# Fitting a minibinder to a charged surface on carbonic anhydrase

How does a small protein hold on to a surface crowded with charges that water already solvates well? This site on a carbonic anhydrase from Methanolacinia poses that problem, with acids, bases and exposed tyrosines lying close together. All structures here are models, and whether a substitution strengthens, weakens or maintains binding is decided by computation, not measurement.

The target: MIDAFIEGNKKFVEKEFRRKKDHYSSLSKGQSPRSLWITCSDSRVNPERITSAEAGEIFVHRNIGNIVPEDDLNIATVLEYAVNHLKVGQIVICGHSNCGAMKALVSKGSTGDQYIPQWLEEAKPAAENAVSRGCPEKMKTLEIENIKHQLENLKKYYMVRDAIDQGRLEVHGMYYDLETGLIEEVA

The starting binder, 86 residues long: GKVTIELPKDDEELEKAVKEGIKEAKELVKEYPGKRIYLILKFYDENGNLKRVGSFLPDDYERLLRRARKHRKEFKYAKLELKVVN

A model of the two together, with the target as the first chain:
Amino acid sequence: MIDAFIEGNKKFVEKEFRRKKDHYSSLSKGQSPRSLWITCSDSRVNPERITSAEAGEIFVHRNIGNIVPEDDLNIATVLEYAVNHLKVGQIVICGHSNCGAMKALVSKGSTGDQYIPQWLEEAKPAAENAVSRGCPEKMKTLEIENIKHQLENLKKYYMVRDAIDQGRLEVHGMYYDLETGLIEEVA
Amino acid sequence: GKVTIELPKDDEELEKAVKEGIKEAKELVKEYPGKRIYLILKFYDENGNLKRVGSFLPDDYERLLRRARKHRKEFKYAKLELKVVN
């Protein structure tokens, strides 16, 4: 029921917003996030919550599978704004355990979906890399190889490459484990 | 210079256009020492709206050709634009 979210917002205003009024007043005038986080849209993954980040600390993009295609207009505009205008110092691609997108990527059956298979094409090299590495922990291996692959794609965007080469930007790959709540750097 | 190269749908002509773009980009490297040269691959729908955009270095011939071949037939128009970056 949509009214439950409106009531939740009232509680947010009465508690956190009022308690941190100076912080939110400052944010109403602008933002200066330190980093861009690219994560999955998975409802269990909330980048601000899992990093204890305050509002305004990180710029966020989420999509199915935390994927960065080499030539995606949406991602390109997010990167351009984060790097050129917000001047973030880091970009983090954060994948996660039990990733539905990675399960779908390696599923043999057709679902009849029109958009998801095309989107997941950008992660197929990670599946190939995970197979070449073998192992009974195939899903974690795949999830981590996807993070590494998307980091390589991220670096192909000219604003990202230039900022890294000039020493203005770092890029990192992180893996969020839903069972432990821990983030580990994997690239 | 500013160079824009239209990308045809025919695979053989597409490869020729990509090679031309790379050649032009390498000439710009000589013209603008100390600057970075990119080829920007752009795809447009039938209404002229930009739908995909990727960046390539002059040494990225194989990657550029692969991405051009992958997407060219999905879109009405495609082009390479050369960009000089400080």

Each mutant is built on, and compared with, the best design so far, called the incumbent. Substitutions are always in the binder.

## The third strand and its flanking loops

What does L50M+F56Y do, given that loop residue L50 only grazes target L73 and F56, in strand 3, has no lasting target contact? The modelled interface improves, and this mutant becomes the incumbent. M50 still grazes L73, while Y56 now brushes target E70 and D71. A hydroxyl may suit those acids, but neither substitution can be credited alone.

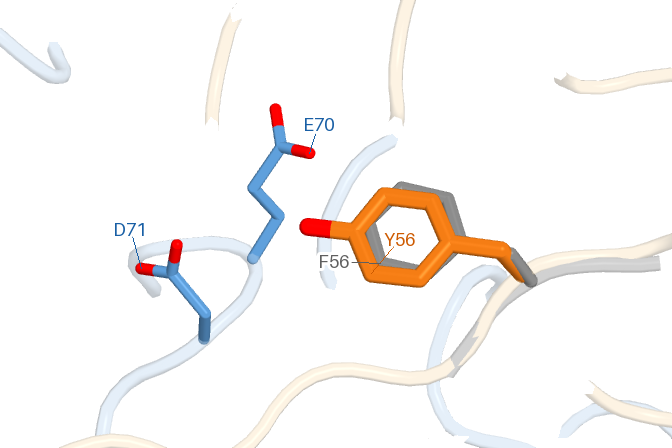
F56Y near target E70 and D71, with the old side chain gray, the new one orange and target residues blue. In every panel, a dashed line is a polar contact in that particular model; some don't hold up in repeat predictions, and the text doesn't count them.

Neither L14 in helix 1 nor D60 in a loop touches the target steadily, so what comes of L14M+D60E? The mutant is superior by the score, and both substitutions are carried forward. M14 remains out of contact, but E60 forms a salt bridge with target R161. The extra methylene plausibly brings the carboxylate within reach, though M14 could contribute indirectly.

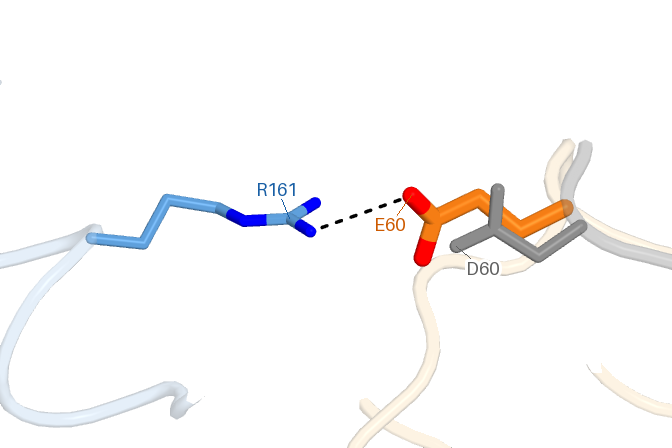
D60E beside target R161.

How about E60Y+N86Y, which replaces that bridging glutamate and a terminal asparagine lightly touching target Q166? This is a much poorer predicted binder. Y60 only skims R161, and Y86 is as marginal as its predecessor. The lost charge pair is the likeliest cause.

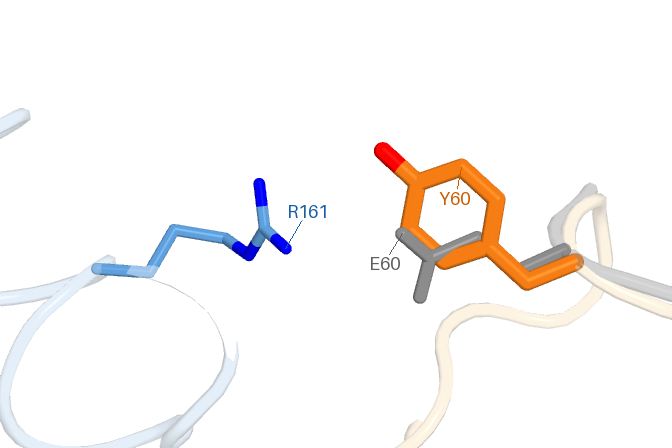
E60Y beside target R161.

Suppose the pair is R36N+E60Y, where R36, in strand 2, forms salt bridges with target D162 and D165? The modelled interface deteriorates sharply. N36 manages a hydrogen bond to D162, Y60 has no stable contact, and binder S55 loses its hydrogen bond to the target backbone. Neutralizing both positions probably costs electrostatic attraction, but R36's share is not isolated.

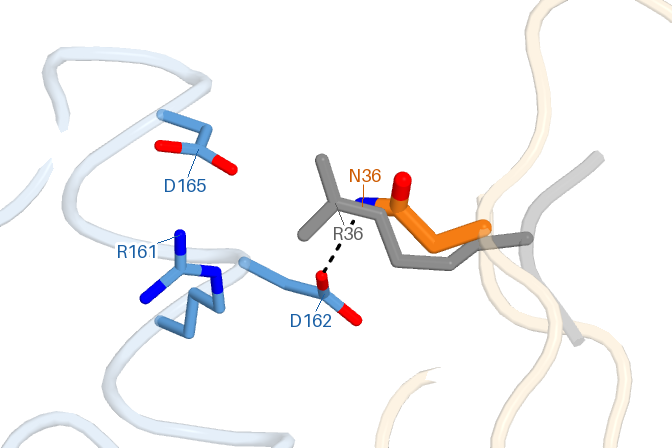
R36N with target R161, D162 and D165.

## The aromatic patch and its charged borders

K83, in strand 4, rests against target Y158, so what happens with K83L? It is predicted to be harmless, with no clear gain, and the incumbent stays. Leucine also lies against the ring, suggesting that this contact uses lysine's hydrocarbon stem more than its charge.

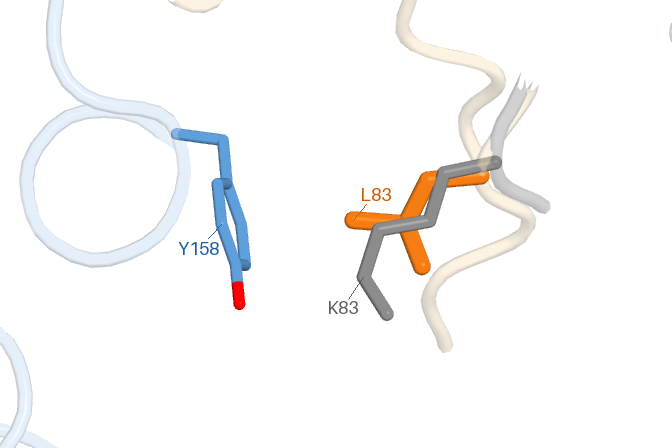
K83L against target Y158.

R63, in helix 2, pairs with target E70 and leans on K156, close to the like charges of K156 and R161. What does R63Y make of this mixed setting? The mutant is predicted to bind far more weakly. Y63 finds no steady partner, so the arginine's contacts apparently outweigh any repulsion it suffers.

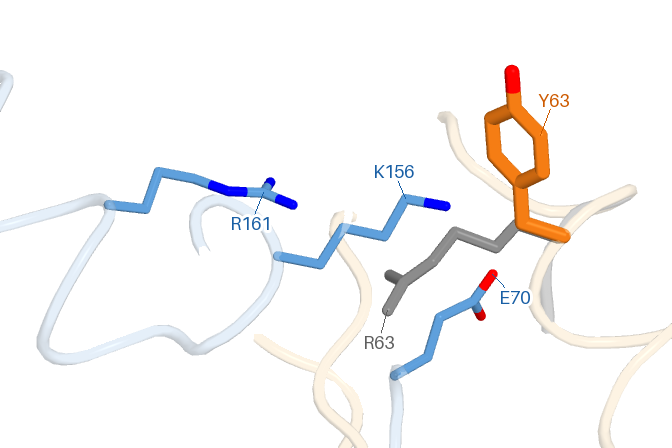
R63Y with target E70, K156 and R161.

What about L57E+E74V, changing a loop leucine that lies against target R161 and a helix 2 glutamate without lasting target contact? It is inferior by the score. Yet E57 keeps the packing and adds a salt bridge to R161, while V74 stays out of contact. The contacts do not explain this; the cost might lie in desolvating the new acid, or in valine's poor fit to a helix.

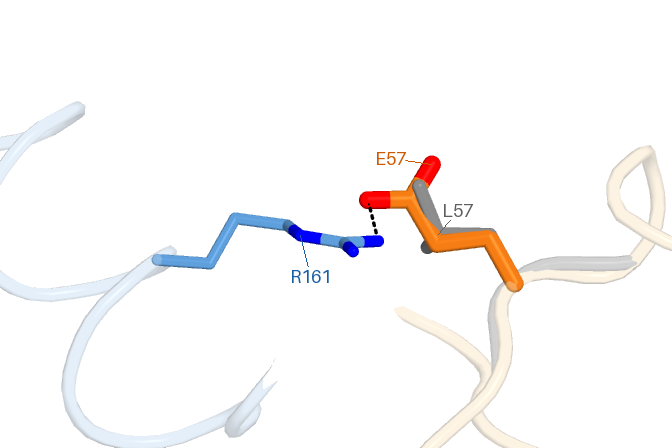
L57E beside target R161.

I40, in strand 2, contacts target Y158, and L57 covers R161. How does I40V+L57G fare? It is predicted to be harmful. V40 still reaches the ring, but G57 hardly meets R161. Lost nonpolar surface and a floppier loop are both plausible reasons.

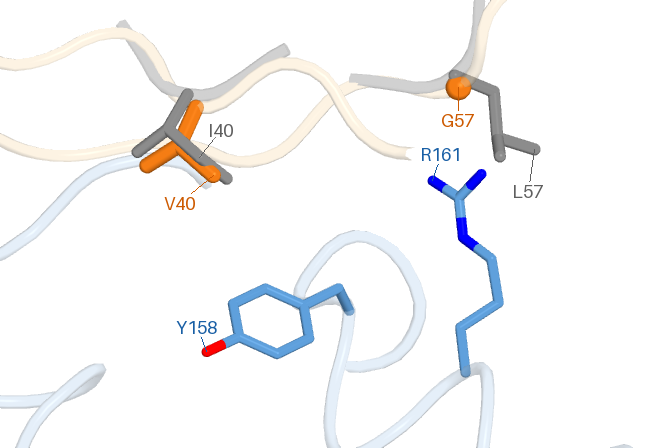
I40V and L57G with target Y158 and R161.

Y38, in strand 2, lies against target Y158, R161 and D162 and hydrogen-bonds to D162, while R63 bridges to E70. What follows from Y38I+R63E? The mutant is far inferior by the score, and the model cannot place it reliably on the target. With no contacts to read, we can only suspect the missing ring and hydroxyl, the reversed charge, or both.

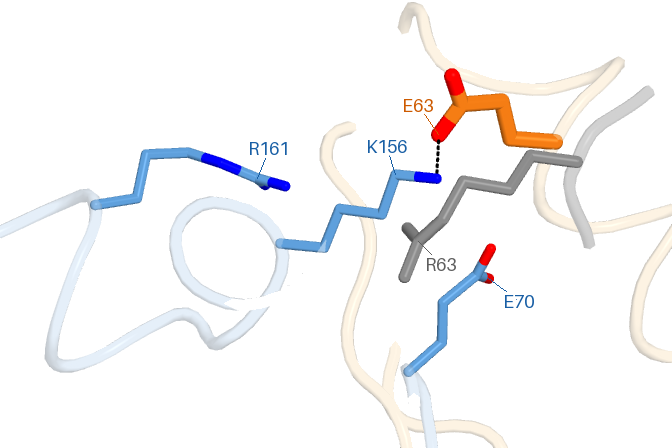
R63E with target E70, K156 and R161.

## The acidic loop and the residues around R161

R52, in strand 3, both touches target D71 and pairs with its charge. What is the effect of R52V? Predicted binding is weaker. Valine retains the touch but cannot make the salt bridge, and new hydrogen bonds elsewhere do not compensate. Here the positive charge seems to matter.

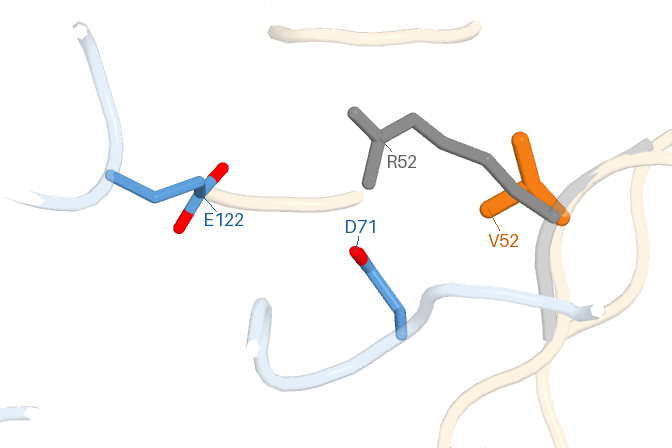
R52V with target D71 and E122.

And L57P+R67Q, which alters the leucine on target R161 and a helix 2 arginine bridging to target E70, D71 and E122? It is predicted to be very harmful. P57 still meets R161, and Q67 touches E70 and hydrogen-bonds to D71, but its salt bridges are gone. A neutral amide probably serves this acidic cluster poorly, and proline may also strain the loop.

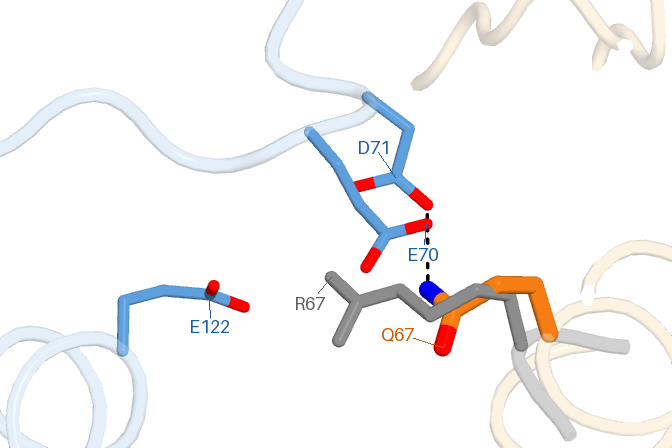
R67Q with target E70, D71 and E122.

Where does Y56F+L57D lead, with Y56 at the fringe of target E70 and D71 and L57 against R161? To a poorer predicted binder. F56 brushes only E70, and D57 trades packing for a salt bridge with R161. Again an acid at 57 pairs up without a net gain, although the missing hydroxyl at 56 may share the blame.

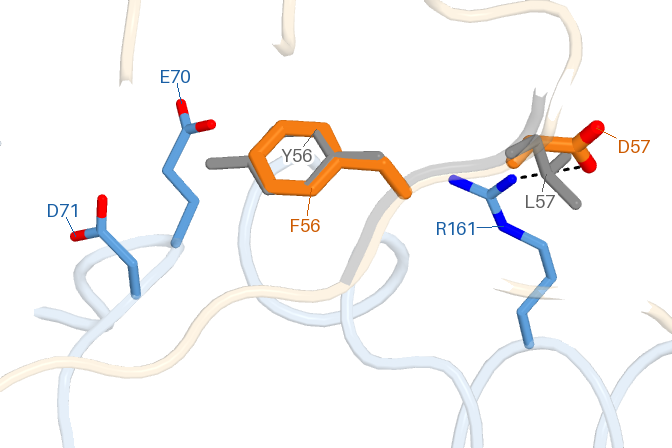
L57D and Y56F with target E70, D71 and R161.

V85, in strand 4, makes only glancing contact with target D162. What does V85T bring? The mutant is predicted to bind more tightly and takes over as the incumbent. T85 hydrogen-bonds to D162 and settles against Y158, while the backbone of binder N86 gains a hydrogen bond to target Q166. Threonine keeps valine's strand-friendly branched shape, and its hydroxyl likely suits the boundary between ring and acid.

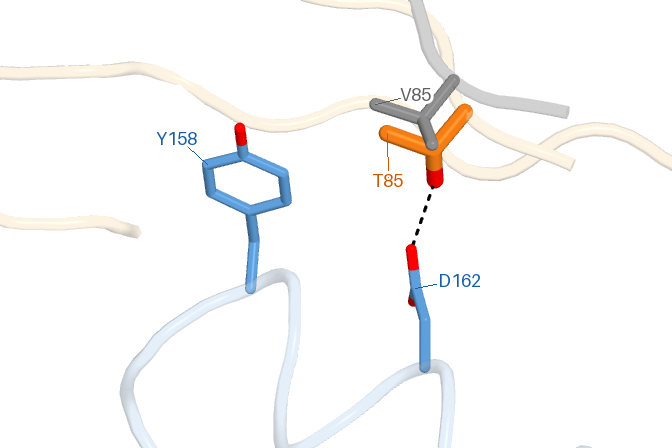
V85T with target Y158 and D162.

## The sheet face and the second helix

S55, in strand 3, nestles against target Y157 and Y158 and hydrogen-bonds to the Y158 backbone. What if it changes along with R63, the partner of E70, in S55N+R63E? The modelled interface deteriorates. N55 reproduces serine's contacts, but E63 has no steady partner, and binder R67 loses its bridge to E70. That points toward position 63, without proving it.

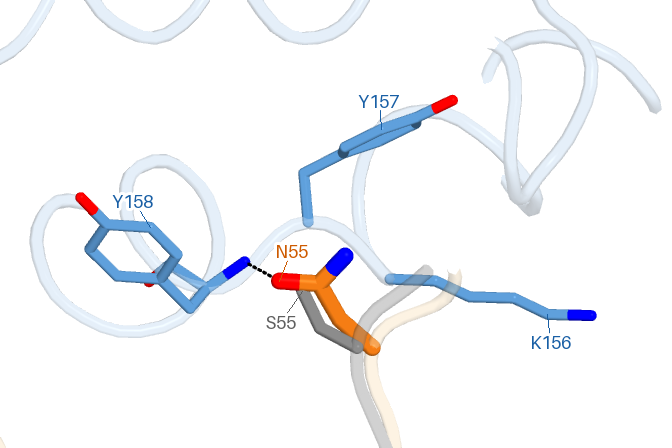
S55N with target K156, Y157 and Y158.

R52 pairs with target D71 and E60 with target R161, so what becomes of R52S+E60L? It is a far poorer predicted binder, with no trustworthy docked arrangement. Neither new side chain is charged, and giving up both pairings together may be too much.

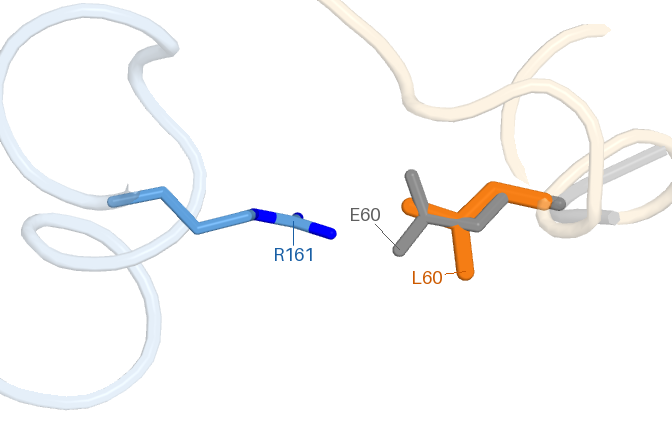
E60L near target R161, with the mutant superimposed on the earlier design's pose.

What of Y38R+E60V, replacing the tyrosine that spans target Y158, R161 and D162 and the glutamate paired with R161? Predicted binding is much weaker, and again the placement is uncertain. Arginine could in principle pair with D162, but it may bring positive charge near R161 just as the balancing acid disappears.

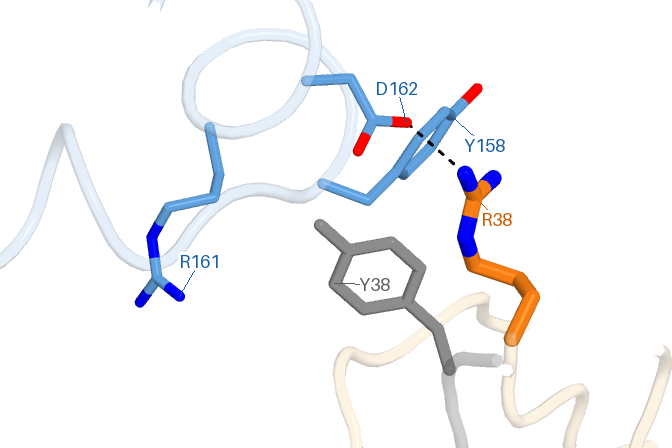
Y38R with target Y158, R161 and D162.

How do larger rings behave in R52F+Y56W, at the arginine bridging to target D71 and the tyrosine skimming E70 and D71? The modelled interface deteriorates greatly. F52 touches D71 without a salt bridge, W56 remains peripheral, and binder I40 and S55 lose packing on target Y158 and Y157, respectively. Aromatic bulk seems a poor replacement for charge and may disturb the sheet's fit.

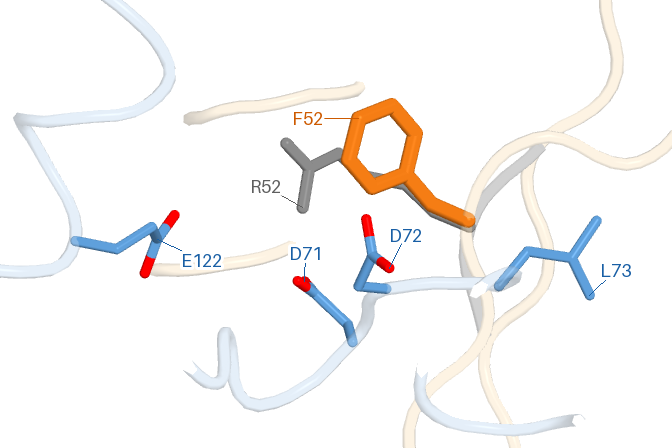
R52F with target D71, D72, L73 and E122.

What happens with R63K, which keeps the positive charge at the position that pairs with target E70 and leans on K156? It is far inferior by the score. K63 holds no steady contact, and binder R67 also loses its bridge to E70. Charge alone appears insufficient; arginine's reach and flat, hydrogen-bonding guanidinium group probably matter too.

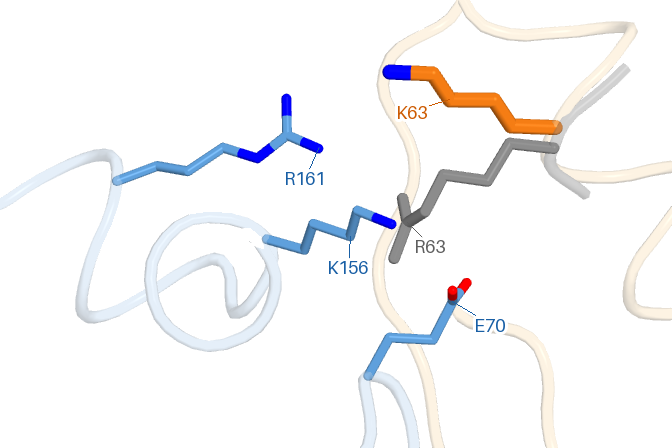
R63K with target E70, K156 and R161.

## The resulting complex

The best design carries L14M+L50M+F56Y+D60E+V85T. It is a far better predicted binder than the start, and its interface is modelled with confidence.

Its sequence: GKVTIELPKDDEEMEKAVKEGIKEAKELVKEYPGKRIYLILKFYDENGNMKRVGSYLPDEYERLLRRARKHRKEFKYAKLELKVTN

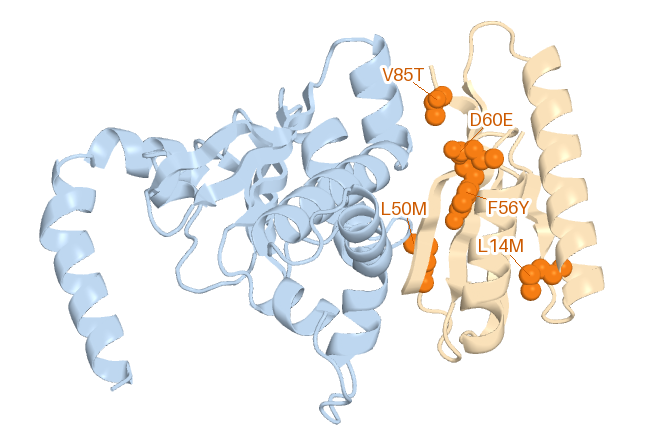
The whole final complex, with the target pale blue, the binder pale orange and side chains that differ from the start as orange spheres.

## What the target asks of a binder

The predictions favor arginines facing the target's acids: binder R52 at D71, R63 at E70, R67 among E70, D71 and E122, and R36 at D162 and D165. The evidence is most direct for R52 and R63, since R36 and R67 change only in pairs. Target R161 appears best served by a glutamate at binder position 60 and a leucine at 57.

Around target Y158, the models favor nonpolar packing with well-placed hydroxyls. Binder Y38 and T85 hydrogen-bond to D162, S55 to the Y158 backbone, and I40 lies against the ring, as does either lysine or leucine at 83. Binder V53 adds a backbone hydrogen bond to target D71 and packs against L73.

The predictions argue against neutralizing the bridging residues, replacing R63 even with lysine, or giving up Y38, though that tyrosine is never changed alone. Nor do they support an acid, glycine or proline at 57, each tried alongside another substitution: an added salt bridge does not by itself make a better predicted binder.